Client: The target is the large ribosomal subunit protein eL33 from Ignisphaera, possibly just one domain of it: MIMQSKSNIVIGRILGYKRGGGRQYNNKVLIKVFIDSKNIHKLIGSKVIAKDSKDNTYNGKIVKIHSTKNTVAIAHFKPNIPGQLIGSTVSIFLLK
The starting binder is a nanobody: DVQLVESGGGLVNPGGSLRLSCAASGRISSDSLMGWFRQAPGKEREFVVAIIGKFIFHDAVSLEGRFTISRDNAKNTVYLQINSLRPEDTAVYYCASSRTRGGIITLDDDSFDYWGQGTLVTVSS
Where does it sit?

Consultant: Mostly against strands and their adjoining loops. Its CDR2 covers the target's Ile9, Ile11, Ile49 to Lys51, Ser91 and Phe93, while CDR3 runs along Asn8, Ile9, Phe34, Ile35 and Leu94. Numbering is sequential along each chain, with no antibody scheme. All structures and binding effects here are computed, not measured in a laboratory.

Client: Suppose F57Y is introduced. What happens to binding?

Consultant: Predicted binding increases greatly, making this the running best. The binder's Phe57, in CDR2, rests against the target's Ile9 and Phe93. Tyrosine keeps both contacts and adds a hydrogen bond to the target's Ser91, which probably explains the gain.

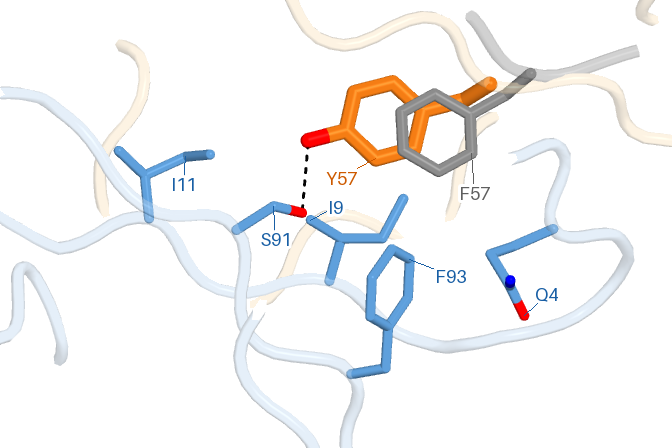
F57Y near the target's Ile9, Ser91 and Phe93, with the old side chain gray, the new one orange and target residues blue. Each close-up shows one of several predicted models, with close polar atoms joined by dashes; only those that persist from model to model count as bonds in the text.

Client: Does I105F favour binding or disfavour it?

Consultant: The prediction disfavours it, so Ile105 stays. Either side chain at this CDR3 position lies against the target's Ile9, with a hydrogen bond between the backbones. The unchanged contacts leave the loss unexplained.

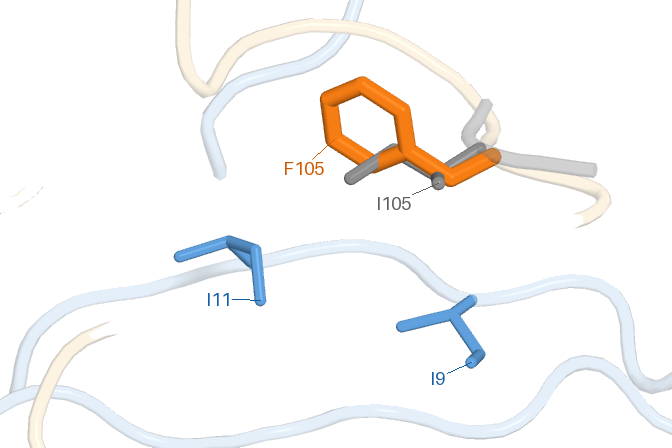
I105F beside the target's Ile9 and Ile11.

Client: What is the expected outcome of G102H+G103I?

Consultant: Probably much diminished binding, so both are dropped. In CDR3, Gly102 grazes the target's Phe34 and Gly103 hydrogen-bonds to it, backbone to backbone. The variant cannot be placed reliably. The loop may need glycine's small size or flexibility, but neither mutation can be blamed individually.

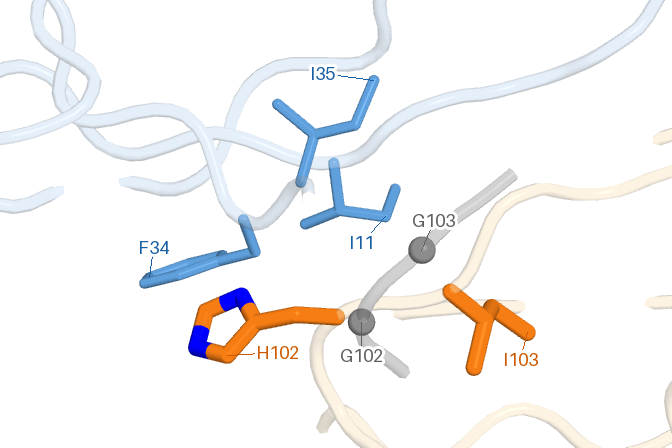
G102H+G103I laid onto the earlier design's pose, near the target's Ile11, Phe34 and Ile35.

Client: Is I56T+R101T likely to strengthen binding?

Consultant: No, it is predicted to be about neutral, and neither is kept. Isoleucine or threonine at CDR2 position 56 only brushes the target's N-terminus. In CDR3, Arg101 sits near the target's similarly charged Arg13, whereas threonine makes no lasting contact. Two small effects, or two opposing ones, could give this result.

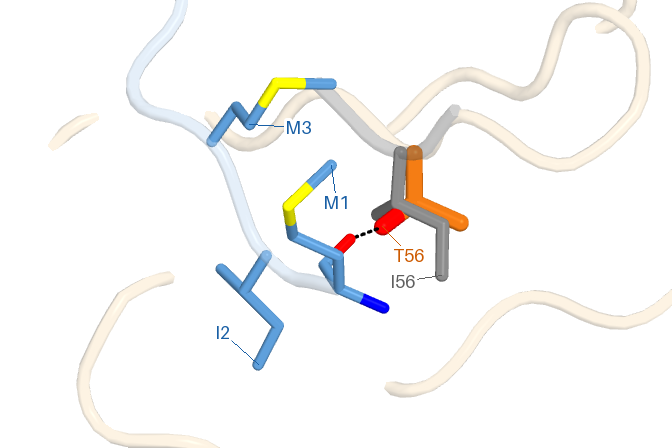
I56T beside the target's Met1, Ile2 and Met3.

Client: Would I104L disrupt binding to the target?

Consultant: Yes, predicted binding is severely disrupted, so Ile104 stays. This CDR3 residue nestles among the target's Asn8, Ile35 and Leu94, and with leucine no dependable pose emerges. The two side chains are equally large but branch differently, which suggests that shape matters here.

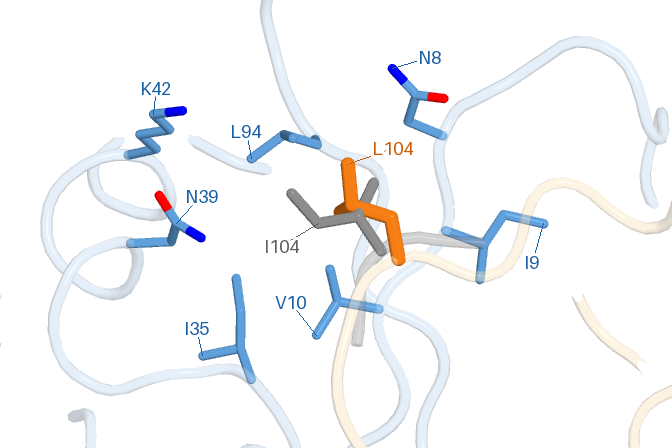
I104L among the target's Asn8, Ile35 and Leu94.

Client: What happens to binding with D59I?

Consultant: It decreases in the prediction, and Asp59 is retained. This CDR2 aspartate skims the target's Ser5 and Lys6, while isoleucine skims Met3. The binder also shifts: its Phe55 leaves the target's Ile49, Thr89 and Val90 for Asp52 and Ser53. The binder's Asp31 gains a hydrogen bond to the target's Thr89, but that apparently fails to offset moving an aromatic ring onto more polar ground.

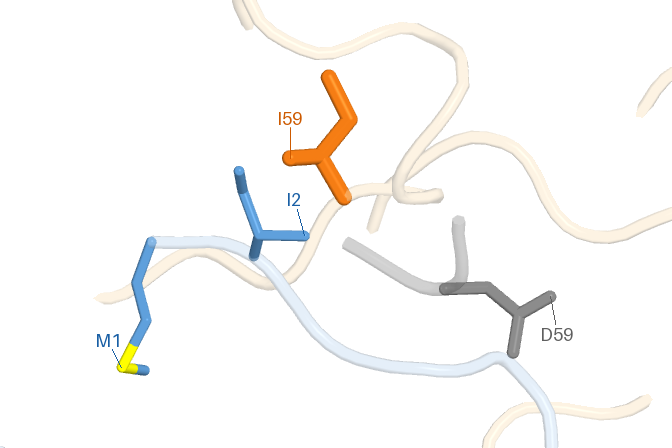
D59I near the target's Met1 and Ile2, with the old binder laid onto the new pose.

Client: Is T106N favourable or unfavourable?

Consultant: Unfavourable, as modelled, so it is set aside. Thr106 in CDR3 lightly touches the target's Asn8, and asparagine lightly touches Ser7 too. Such faint contacts offer no clear reason for the decline.

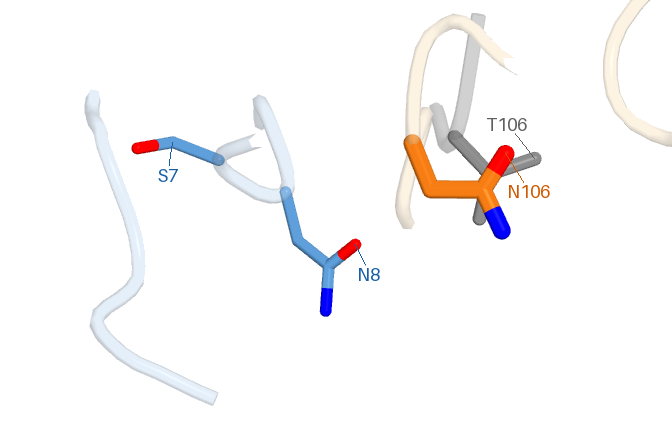
T106N beside the target's Ser7 and Asn8.

Client: What outcome is expected from I52F+G102Y?

Consultant: Probably improved binding, and both join the running best. In CDR2, Phe52 leans on the target's Ile11, as isoleucine does. In CDR3, where glycine hardly reaches the target's Phe34, Tyr102 spreads across Phe34, Ile35 and Asp36, hydrogen-bonding to Asp36, including its backbone. The binder's Lys54 also gains contact with the target's Lys51. Tyrosine makes the more visible change, but this pair alone cannot divide the credit.

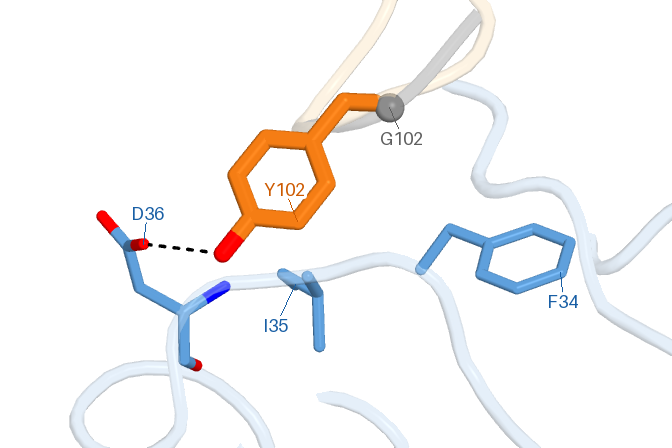
G102Y beside the target's Phe34, Ile35 and Asp36.

Client: Is F52W+Y102M likely to strengthen binding?

Consultant: No, it probably weakens it greatly, and both are discarded. Trp52 still meets the target's Ile11. Met102 holds on to the target's Phe34 and Ile35 but loses Asp36 and the hydrogen bonds. That loss, tryptophan's bulk or both could be responsible.

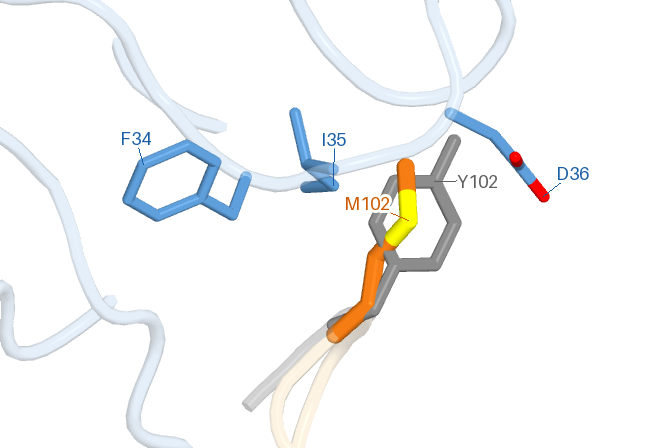
Y102M beside the target's Phe34, Ile35 and Asp36.

Client: Would R101T on its own disrupt binding?

Consultant: No, it enhances predicted binding and enters the running best. Arg101 now just grazes the target's Ile11 and Phe34, and threonine only Ile11, so no new contact explains the gain. Removing a positive charge near the target's Arg13 may help. The earlier neutral variant removes it too, but also carries I56T and lacks Phe52 and Tyr102, so context may matter.

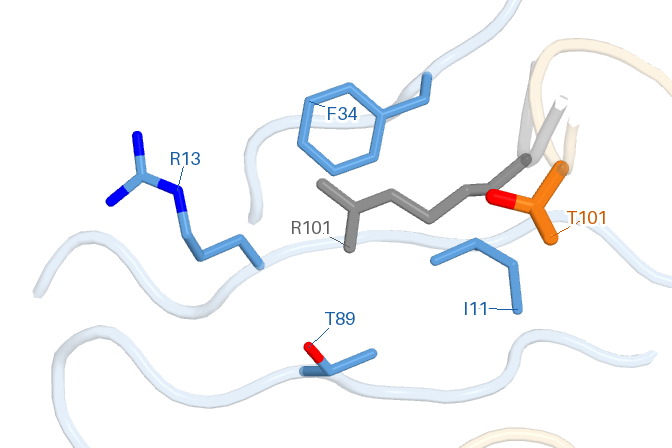
R101T near the target's Ile11, Arg13, Phe34 and Thr89.

Client: If L107N is introduced, what happens to binding?

Consultant: Computed binding falls sharply, so Leu107 stays. This CDR3 leucine lies against the target's Ile9, while asparagine contacts Lys6 instead. A polar amide seems a poor substitute for that hydrophobic pairing.

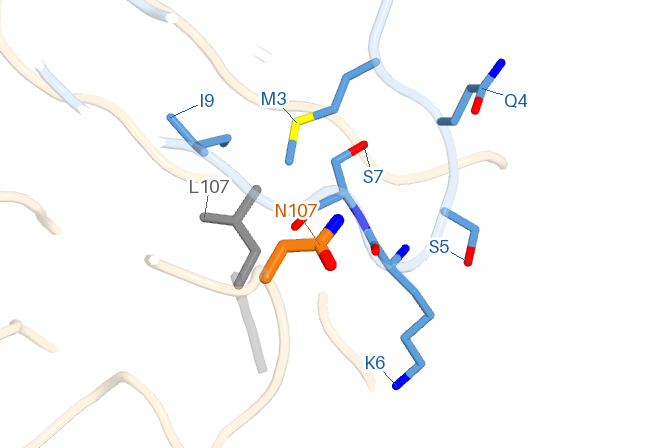
L107N near the target's Lys6 and Ile9.

Client: Does Y102M alone favour binding or disfavour it?

Consultant: It disfavours predicted binding, and Tyr102 remains. Methionine again contacts the target's Phe34 and Ile35, but gives up tyrosine's hydrogen bonds to Asp36 and to the backbones of Ile35 and Asp36. The binder's Phe52 picks up the target's Thr89, seemingly too little compensation. The steeper drop with F52W included hints that tryptophan has its own cost, though the backgrounds differ at binder position 101.

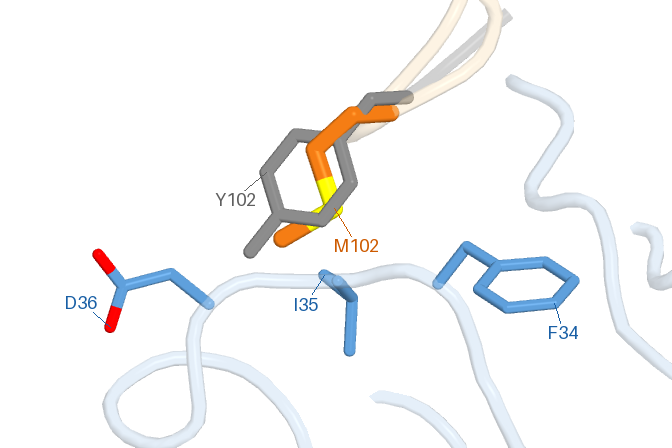
Y102M next to the target's Phe34, Ile35 and Asp36.

Client: What is the expected outcome of Y57E?

Consultant: Probably far weaker binding, so it is not kept. Glutamate abandons tyrosine's contacts with the target's Ile9, Ser91 and Phe93 and merely brushes Lys51. The pose moves, taking the binder's Phe55 off the target's Ile49, Thr89 and Val90 and toward Ser53. The binder's His58 now hydrogen-bonds to the target's Ser91, and its Phe52 reaches Thr89, yet neither appears to replace a ring on that hydrophobic patch.

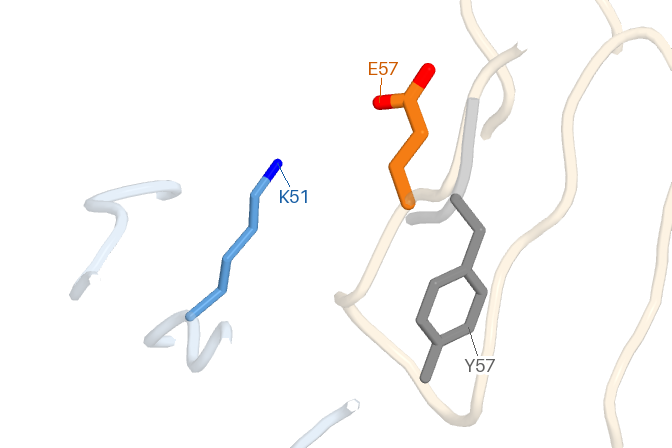
Y57E near the target's Lys51, with the old binder laid onto the new pose.

Client: Is Y102D+T106A likely to strengthen binding?

Consultant: No, the prediction is weaker binding, and neither is carried forward. Asp102 retains only a glancing contact with the target's Phe34, and its charge may suit the nearby Asp36 poorly. Ala106 grazes the target's Asn8 as threonine does. Position 102 is the likelier cause, though the pair cannot prove it.

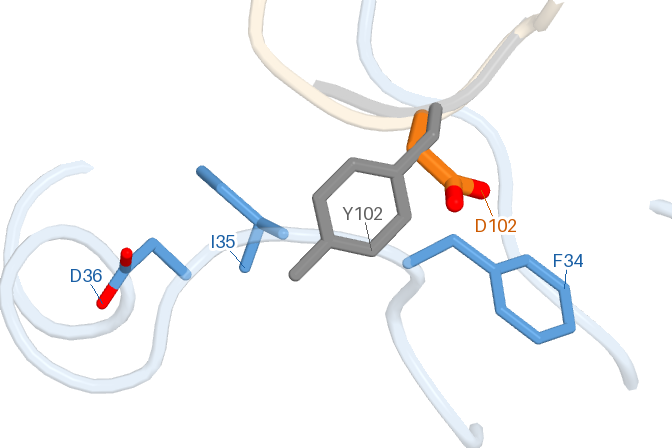
Y102D beside the target's Phe34, Ile35 and Asp36.

Client: Would Y102G disrupt binding?

Consultant: Yes, modelled binding is heavily disrupted, so the running best stands. Glycine scarcely meets the target's Phe34 and loses Ile35, Asp36 and the hydrogen bonds. Because Phe52 is still in the binder, this isolates Tyr102 as a major contributor.

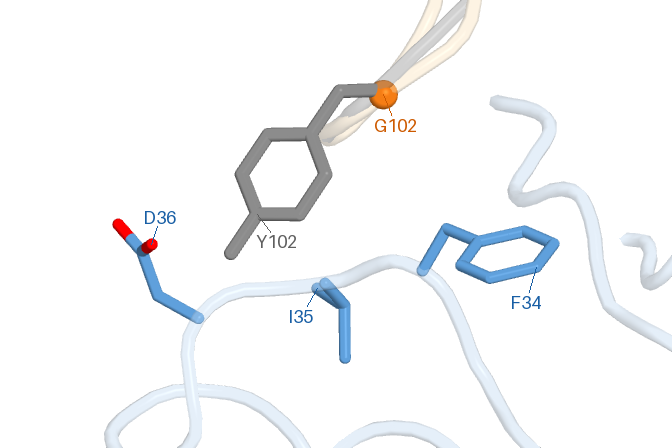
Y102G beside the target's Phe34, Ile35 and Asp36.

Client: And what happens to binding with Y57F?

Consultant: Predicted binding decreases, so Tyr57 stays. Phenylalanine still touches the target's Ile9, Ser91 and Phe93, but cannot hydrogen-bond to Ser91. That points to the hydroxyl as useful in itself, while the larger loss with glutamate suggests the ring matters too.

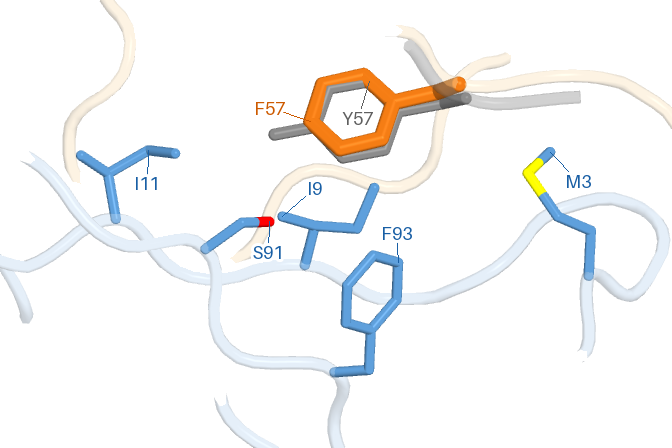
Y57F near the target's Ile9, Ser91 and Phe93.

Client: Which design is best overall?

Consultant: The one carrying I52F+F57Y+R101T+G102Y, which has a confidently modelled interface and is predicted to bind far better than the start: DVQLVESGGGLVNPGGSLRLSCAASGRISSDSLMGWFRQAPGKEREFVVAIFGKFIYHDAVSLEGRFTISRDNAKNTVYLQINSLRPEDTAVYYCASSRTTYGIITLDDDSFDYWGQGTLVTVSS

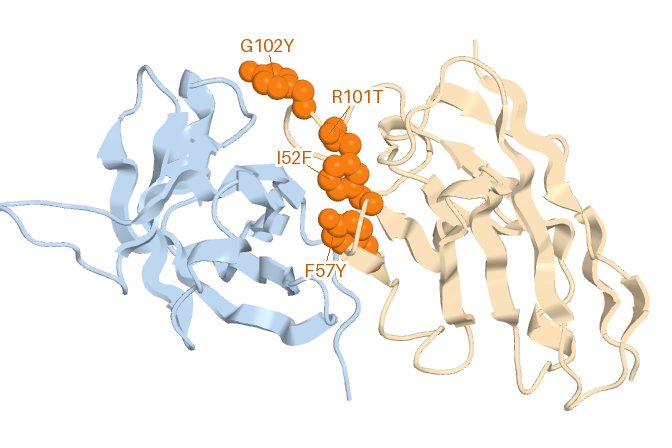
The whole final complex, with the target pale blue, the binder pale orange and the side chains that differ from the start as orange spheres.

Client: So what does this target want from a binder?

Consultant: The predictions favour two tyrosines, each combining ring contact with hydrogen bonding: binder position 57 against the target's Ile9, Ser91 and Phe93, and position 102 against Phe34, Ile35 and Asp36.

Around them, the favoured side chains are hydrophobic. The binder's Ile104 fits among the target's Asn8, Ile35 and Leu94, and its Ile105 and Leu107 cover Ile9. Its Phe52 meets the target's Ile11 and its Phe55 spans Ile49, Ala50 and Thr89 to Ser91, although neither ring's contribution is isolated. The binder's Gly103 and Ile105 supply backbone hydrogen bonds to the target's Phe34 and Ile9. Alongside Phe52 and Tyr102, threonine is preferred to arginine at binder position 101.

The predictions discourage trading either tyrosine for an acidic or purely hydrophobic residue, removing the side chain at 102, and putting leucine at 104, phenylalanine at 105 or asparagine at 107. Even the binder's lightly touching Asp59 and Thr106 fare better than isoleucine and asparagine, respectively, so sparse contact does not make a position free to change.